# Side-chain changes in a minibinder against a Zophobas morio DUF3421 protein

The target is a DUF3421 domain-containing protein from Zophobas morio.

Target sequence: MTSPICLYRWVDACITDEKIPDTAFQIGTNVHGHAIYVGRAYFEDALCPIQVIPAQKRAYLGQNGKEYAVEKFEILCLNQFKWVPSHDGVVLPGALPGGRNKVGVPTFVGRVFAEGSCVVGTIHPRYEVCFYPHKGKSLETNKHEALLCLFYEE

Starting minibinder: MSEVDRYARMQRALLEVLRLIEAGREDEAAALMREHGVSIEDYRLHSMQFIDEEQELLEELFERQ

Predicted starting complex, target first:
């Protein structure tokens, strides 16, 4: 008898580290070909997904209409996954928990393509949107992808 | 209708059911749940987005059925 499990880890990291974990999950690249990774960090009592770009030595999130830089965070390590087209903050079975708001309501990891760049998003089912940082601002969209952590049988 | 659209409809229905429960309108919440054909299996597929207290409220409503 097999029990499917979803394997992922959040690993402590700092933007000044010379090396990220070998198993760090890359969501894509920006327009310059720089690898983009998923992280998370506490910000104003919420746990927020963040965008980590080691080649630029930047990690940041979008909130309150603005981008905010962070120096210490957790980076997502994930082996088995699927991006699924979604909309209006909808999550599907297997959605990877990405964080929570100030009162503990869960949020989920999303992906948004904006002007040719791949961007880490935060899916808020309660608000029916996905938030993402772009060009110094925090924007929202009703079209996005959801990250599913794939189960596999042993 | 796409699979995502089906999840969207169930998600919205569950959110409205929860709002009615929280307003003390449990009979209306149960009626809405029946109107949309929300099964316990549908709820379980969506439960990860609710906090423990909300899960308890929704699950209690299913037990009344």
């Amino acid at each position: 008898m097999t029990s499917p499990i979803c394997l992922y880890r959040w690993v402590d990291a700092c933007i000044t580290d010379e090396k990220i974990p070998d198993t760090a999950f890359q969501i894509g690249t920006n327009v310059h070909g720089h690898a983009i990774y998923v992280g998370r960090a506490y910000f104003e009592d919420a746990l927020c997904p963040i965008q980590v770009i080691p080649a630029q030595k930047r990690a940041y999130l979008g909130q309150n209409g603005k981008e905010y830089a962070v120096e210490k965070f957790e980076i997502l390590c994930l082996n088995q996954f699927k991006w699924v087209p979604s909309h209006d903050g909808v999550v599907l079975p297997g959605a990877l928990p990405g964080g929570r708001n100030k009162v503990g309501v869960p949020t989920f990891v999303g992906r948004v393509f904006a002007e040719g760049s791949c961007v880490v998003g935060t899916i808020h089912p309660r608000y029916e949107v996905c938030f993402y940082p772009h060009k110094g601002k925090s924007l929202e969209t009703n079209k996005h992808e959801a990250l599913l952590c794939l189960f596999y049988e042993e | 209708m796409s699979e995502v659209d089906r999840y969207a409809r169930m998600q919205r229905a569950l959110l409205e059911v929860l709002r009615l429960i929280e307003a003390g309108r449990e009979d209306e919440a149960a009626a809405l749940m029946r109107e949309h054909g929300v099964s316990i299996e549908d709820y379980r597929l969506h439960s990860m987005q609710f906090i423990d207290e909300e899960q308890e409220l929704l699950e209690e409503l299913f037990e009344r059925q």

All structures and outcomes here were computed, and none was measured in an experiment.

## 1. L15F/M48P

The binder's Leu15, in helix 1, lay against target Arg126, and its loop residue Met48 touched target Val91, Leu92 and Phe108. The prediction was essentially unchanged, so the starting design remained the template, the sequence on which further changes were made. Phe15 added target Pro125, while Pro48 kept only Phe108, so the two changes may have offset each other.

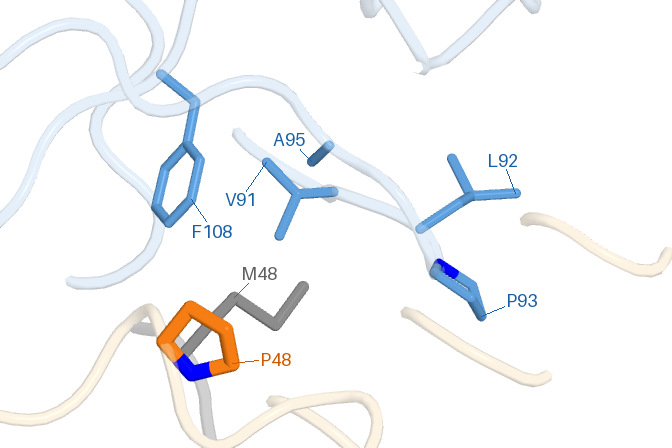
M48P near target Val91, Leu92 and Phe108, with the old side chain in gray, the new one in orange and target residues in blue. These views use one predicted model apiece and draw its polar contacts as dashes; only those that persist from model to model count as bonds in the text.

## 2. A8H/E54R

Ala8 in the binder's helix 1 grazed target His87 and Val90, and Glu54 in helix 4 formed a salt bridge with target Arg126. This design came out far behind in the prediction. It could not be placed reliably on the target, leaving no contacts to interpret, though a positive charge facing Arg126 would plausibly be repelled.

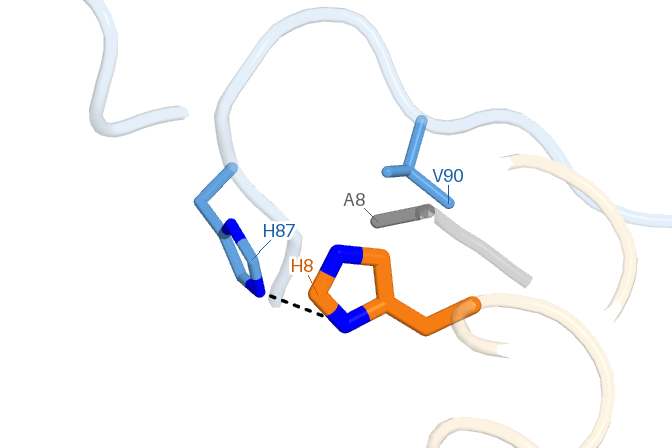
A8H beside target His87 and Val90.

## 3. R12Y/M48Y

The binder's Arg12, in helix 1, paired with target Asp88 and Glu128, while Met48 rested on the Val91/Leu92/Phe108 patch. Predicted affinity was lower. Tyr48 stayed on the patch and hydrogen-bonded to the target's Leu92 backbone, but Tyr12 found no stable partner. Removing the positive charge beside two acids was the likelier cost.

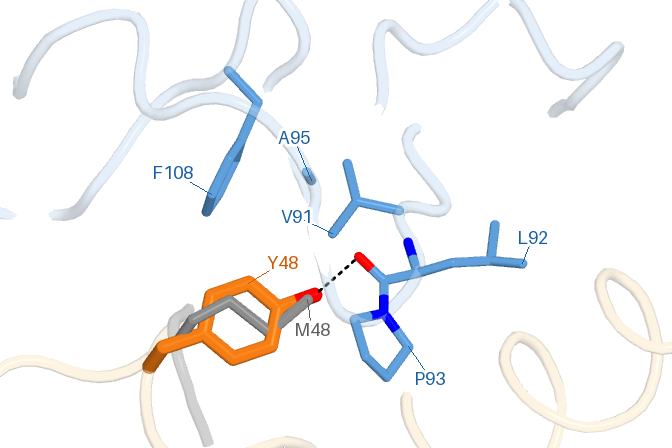
M48Y near target Val91, Leu92 and Phe108.

## 4. R12K/L15N

Binder Arg12 bridged target Asp88 and Glu128, and Leu15 offered only nonpolar contact with target Arg126. The result was a predicted gain, and this design became the template.

Lys12 kept the Glu128 salt bridge. Asn15 hydrogen-bonded to the target's Pro125 backbone, Arg126 and Glu128, while binder Gln11 gained a bond to the target's Asp88 backbone. An amide can both donate and accept hydrogen bonds, which probably suited this polar spot, although neither change was tested alone.

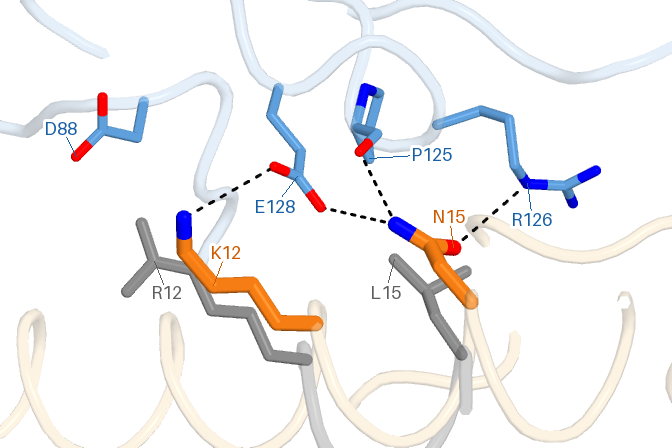
L15N and R12K with target Asp88, Pro125, Arg126 and Glu128.

## 5. K12R/L45I/Q49D

In the template, Lys12 paired with target Glu128, Leu45 in helix 3 touched target Pro93, and the loop's Gln49 lay on target Phe108 and Pro125. The design fell behind in the prediction. Arg12 paired with Asp88 instead, Ile45 kept Pro93, and Asp49 lost Phe108. A short, charged side chain probably covered that nonpolar surface poorly, though the switched salt bridge may also have mattered.

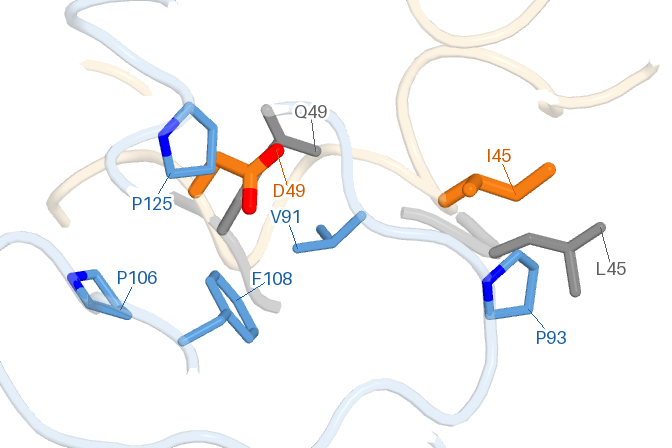
Q49D and L45I near target Pro93, Phe108 and Pro125.

## 6. Q11V/Q49Y

Binder Gln11, in helix 1, hydrogen-bonded to the backbone of target Asp88 and Pro125 and touched Val90. Gln49 sat against target Phe108 and Pro125. Together the changes gave a predicted loss. Tyr49 kept those contacts and added target Val91, but Val11 only brushed Pro125. Valine's side chain cannot hydrogen-bond, making position 11 the more likely cause.

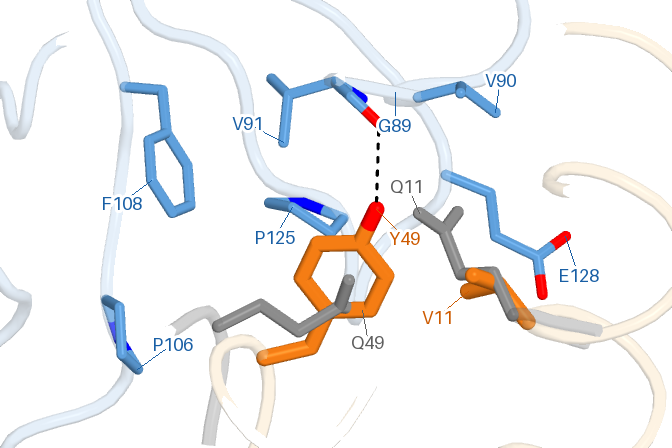
Q49Y and Q11V among target Val90, Val91, Phe108 and Pro125.

## 7. A8Q/E54M

Binder Ala8 was in marginal contact with target His87 and Val90, and Glu54 held target Arg126. Predicted affinity was much lower. Gln8 pressed against His87 and Val90 and hydrogen-bonded to target Asp88, while Met54 made no lasting contact. The new contacts apparently could not make up for the missing salt bridge, or the larger residue at position 8 was itself a burden.

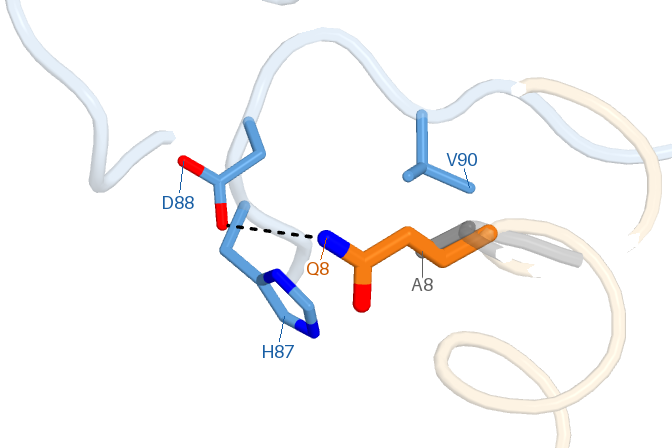
A8Q next to target His87, Asp88 and Val90.

## 8. S47P/Q49Y

Ser47 in the binder's loop had no consistent target contact, and Gln49 touched target Phe108 and Pro125. This pair came out ahead in the prediction and became the template.

Pro47 nestled against target Val91, Leu92, Pro93, Ala95 and Phe108, and Tyr49 spanned Phe108, Pro125 and Arg126. Proline likely filled a nonpolar patch that serine had left unused, and it may have stiffened the loop. The gain came despite the loss of Lys12's salt bridge in this model. Since Q49Y also appeared in design 6, tyrosine's contribution evidently depended on, or was outweighed by, its companion change.

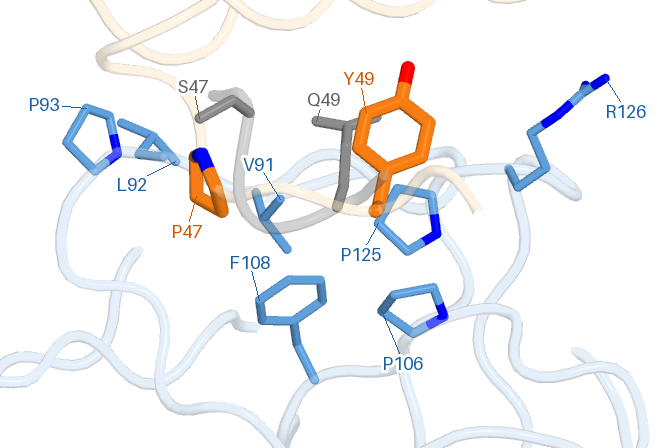
Q49Y and S47P with target Val91, Leu92, Pro93, Phe108, Pro125 and Arg126.

## 9. V4F/N15L/I51T

The binder's Val4, early in helix 1, touched target Leu92. Asn15 bonded to the target's Pro125 backbone and Glu128, and the loop's Ile51 lay on target Gly104 and Val105. A large predicted loss followed. Phe4 spread onto target Ser86, His87 and Val90, but Leu15 made no hydrogen bonds and Thr51 lost its hold. Giving up both a polar and a hydrophobic anchor could explain the result.

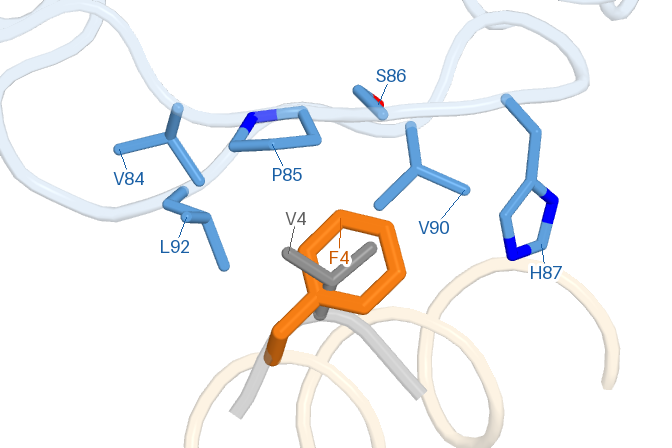
V4F near target Ser86, His87, Val90 and Leu92.

## 10. L32V/M33L/H46L

Leu32 and Met33 in the binder's helix 2 made no regular contact with the target, and His46 in the loop just reached target Val91. Predicted affinity was higher, making this the new template.

None of the new side chains engaged the target consistently. Elsewhere, binder Val4 regained target Ser86, and Asn15 regained its hydrogen bond to Arg126. The effect may have come through the binder's own packing, but the contacts do not establish a cause.

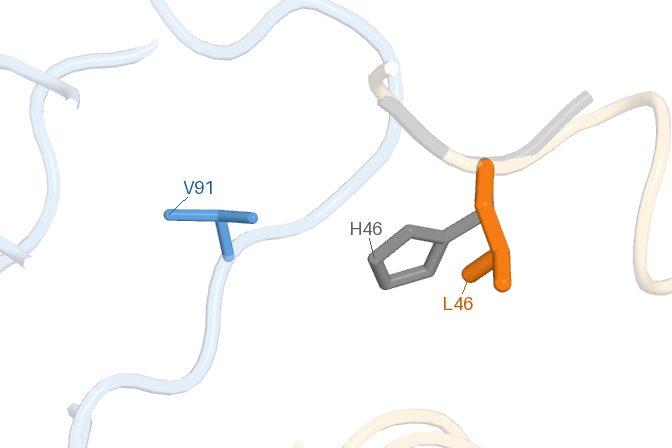
H46L near target Val91.

## 11. A8I/Q11M

Binder Ala8 rested on target Val90, while Gln11 bonded to the target's Asp88 backbone and touched Val90 and Pro125. The prediction put this design far behind. Ile8 added target His87 and Met11 added Val91, but the backbone hydrogen bond disappeared, as did the bond from binder Asn15 to Arg126. Extra nonpolar contact seemed a poor substitute for these polar links.

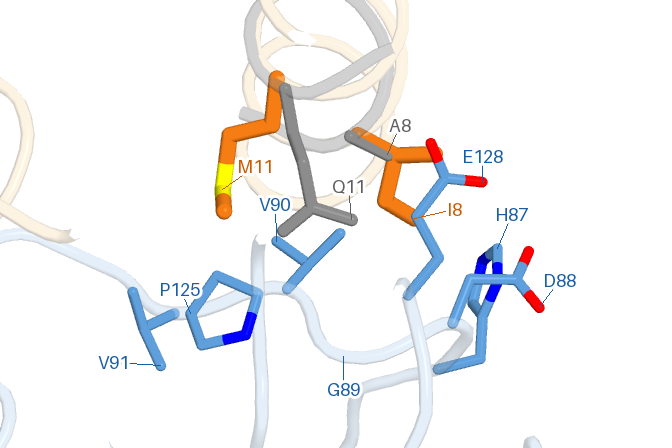
Q11M and A8I by target His87, Asp88, Val90, Val91 and Pro125.

## 12. Y7F/L18F

In the binder's helix 1, Tyr7 lay over target Leu92 and Pro93, and Leu18 skimmed target Arg126. The outcome was a predicted loss. Phe7 kept the same partners, and Phe18 leaned on Arg126, which lost its hydrogen bond to binder Asn15 but gained a salt bridge with binder Glu22. The new ring may have disturbed that network, though a role for the missing tyrosine hydroxyl could not be excluded.

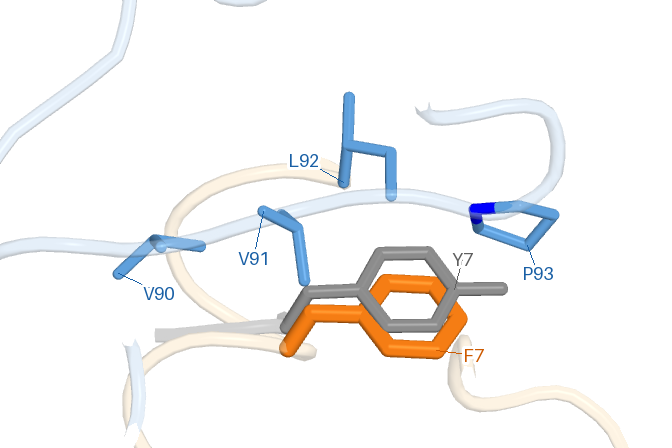
Y7F against target Leu92 and Pro93.

## 13. Q11F/N15R/L45A

Binder Gln11 bonded to the target's Asp88 backbone, Asn15 bonded to target Pro125, Arg126 and Glu128, and Leu45 lightly touched target Pro93. Predicted affinity dropped sharply. Phe11 lay on Pro125 and Arg126 without hydrogen bonding, Arg15 bonded only to the Arg126 backbone, and Ala45 still grazed Pro93. Replacing both amides probably dismantled the polar center of the interface.

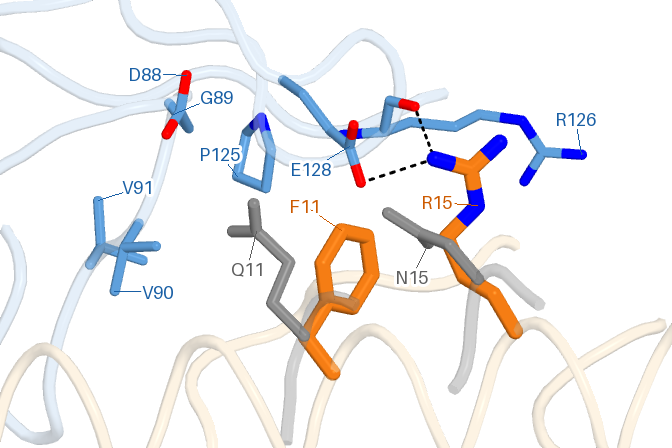
Q11F and N15R near target Asp88, Pro125, Arg126 and Glu128.

## 14. D5A/Y49W/E54P

Asp5 in the binder's helix 1 scarcely reached target His87. Tyr49 covered target Val91, Phe108, Pro125 and Arg126, and Glu54 paired with Arg126. This combination ended far behind in the prediction. Ala5 and Pro54 had no stable partners, and Trp49 shifted to target Pro106 and Pro125. The lost salt bridge and displaced ring were both plausible causes, and proline may also have strained helix 4.

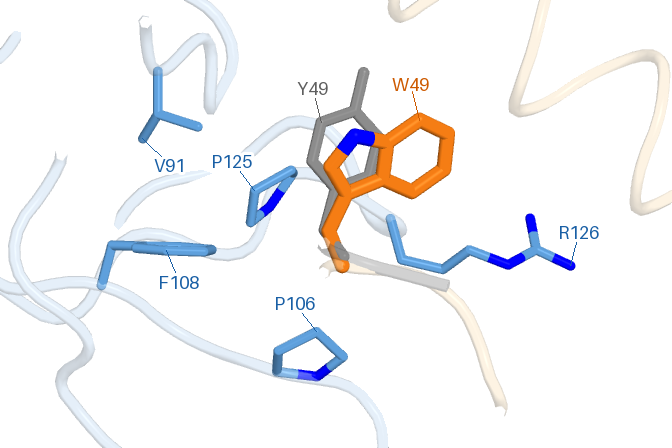
Y49W among target Val91, Pro106, Phe108, Pro125 and Arg126.

## 15. V4F/P47A

Binder Val4 touched target Ser86 and Leu92, and Pro47 occupied the patch around target Val91, Pro93 and Phe108. The predicted loss was large. Phe4 added target His87 and Val90, but Ala47 no longer held the patch, and binder Tyr49 slipped off Phe108 and Arg126. This fitted the idea that proline both supplied contact and positioned the loop, although V4F may have shared the blame.

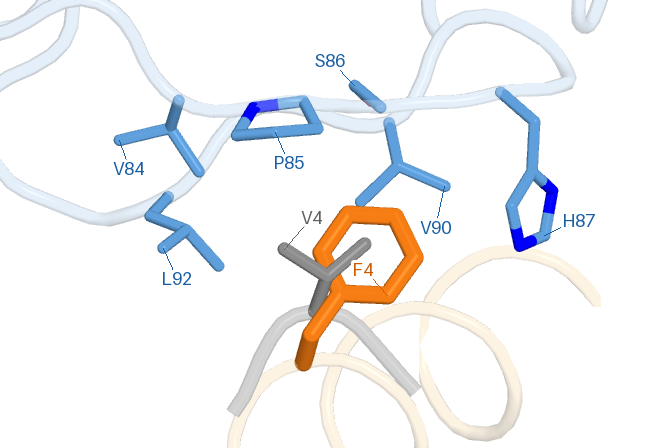
V4F alongside target Ser86, His87, Val90 and Leu92.

## 16. V4F/K12Y

The template's Val4 sat on target Ser86 and Leu92, and its Lys12 formed a salt bridge with target Glu128. Predicted affinity was far lower. Phe4 again broadened its contacts, while Tyr12 hardly reached Glu128, and binder Gln11 and Asn15 lost their bonds to Asp88 and Arg126. The missing charge probably hurt, as in design 3. However, every design with Phe4 suffered a large predicted loss, so its bulk was also suspect.

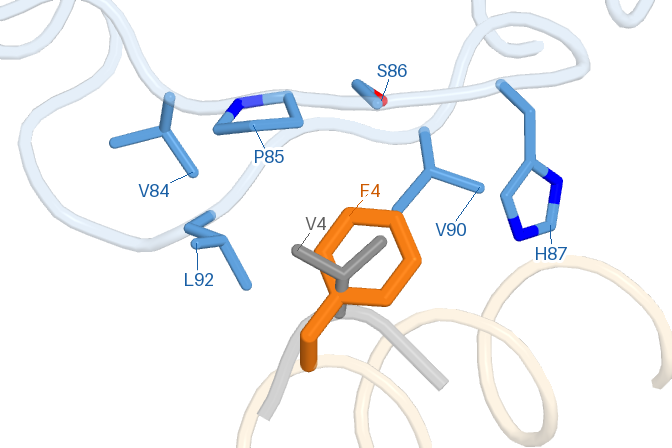
V4F with target Ser86, His87, Val90 and Leu92.

## 17. E3P/Y49L

Glu3, near the start of the binder's helix 1, leaned on target Leu92, and Tyr49 stretched across target Val91, Phe108, Pro125 and Arg126. The design trailed the template in the prediction. Pro3 lost contact, Leu49 kept only Phe108 and Pro125, and binder Pro47 came off Val91 and Leu92. Leucine may have been too small to span the surface that tyrosine covered.

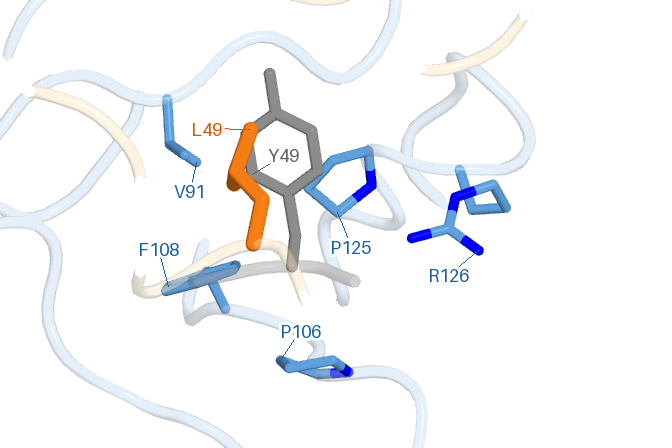
Y49L near target Val91, Phe108, Pro125 and Arg126.

## 18. E3K/I51V

Binder Glu3 touched target Leu92, and Ile51 touched target Val105. The changes produced a predicted loss. Lys3 kept Leu92 and Val51 touched both Gly104 and Val105, so the changed residues' contacts did not explain it. Elsewhere, binder Asn15 lost its bond to Arg126 and Tyr49 left Val91, possibly reflecting a small shift in the pose.

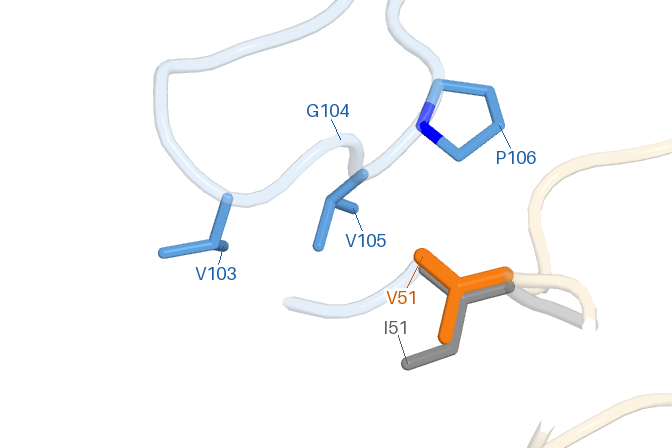
I51V beside target Gly104 and Val105.

## The resulting binder and what the target wants

Design 10 was the best overall, carrying R12K/L15N, S47P/Q49Y and L32V/M33L/H46L. It came out far ahead of the starting design in the prediction, with a confidently modelled interface.

Final sequence: MSEVDRYARMQKALNEVLRLIEAGREDEAAAVLREHGVSIEDYRLLPMYFIDEEQELLEELFERQ

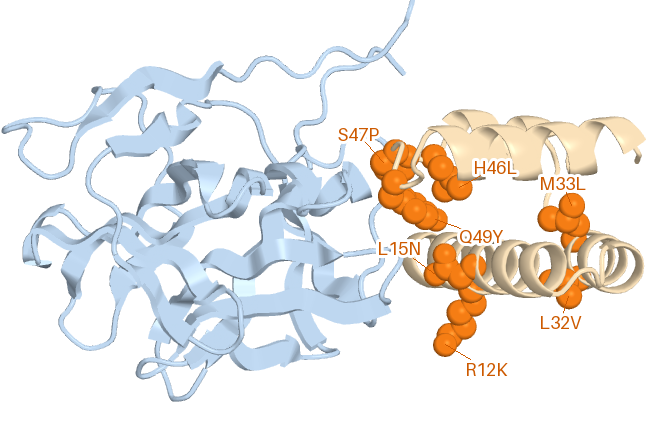
The whole final complex, with the target in pale blue, the binder in pale orange and side chains that differ from the start as orange spheres.

Because changes always came in groups, the preferences at individual positions are inferences. At the target's polar region, the predictions favor amides at binder positions 11 and 15, with Gln11 bonding to the Asp88 backbone and Asn15 to the Pro125 backbone, Arg126 and Glu128. They also favor complementary charges, with Lys12 facing target Glu128 and Glu54 facing target Arg126.

On the target's nonpolar surface, they favor binder Pro47 in the patch formed by Val91, Leu92, Pro93, Ala95 and Phe108, with Tyr49 reaching from there to Pro125 and Arg126. They support keeping binder Tyr7 over target Leu92 and Pro93, and Ile51 on target Val105.

The predictions argue against removing either charge, replacing the amides or shrinking Pro47. They also argue against enlarging binder Val4 or Ala8 near target His87 and Val90, since every design that did so came out far behind, even when the larger side chain touched more of the target.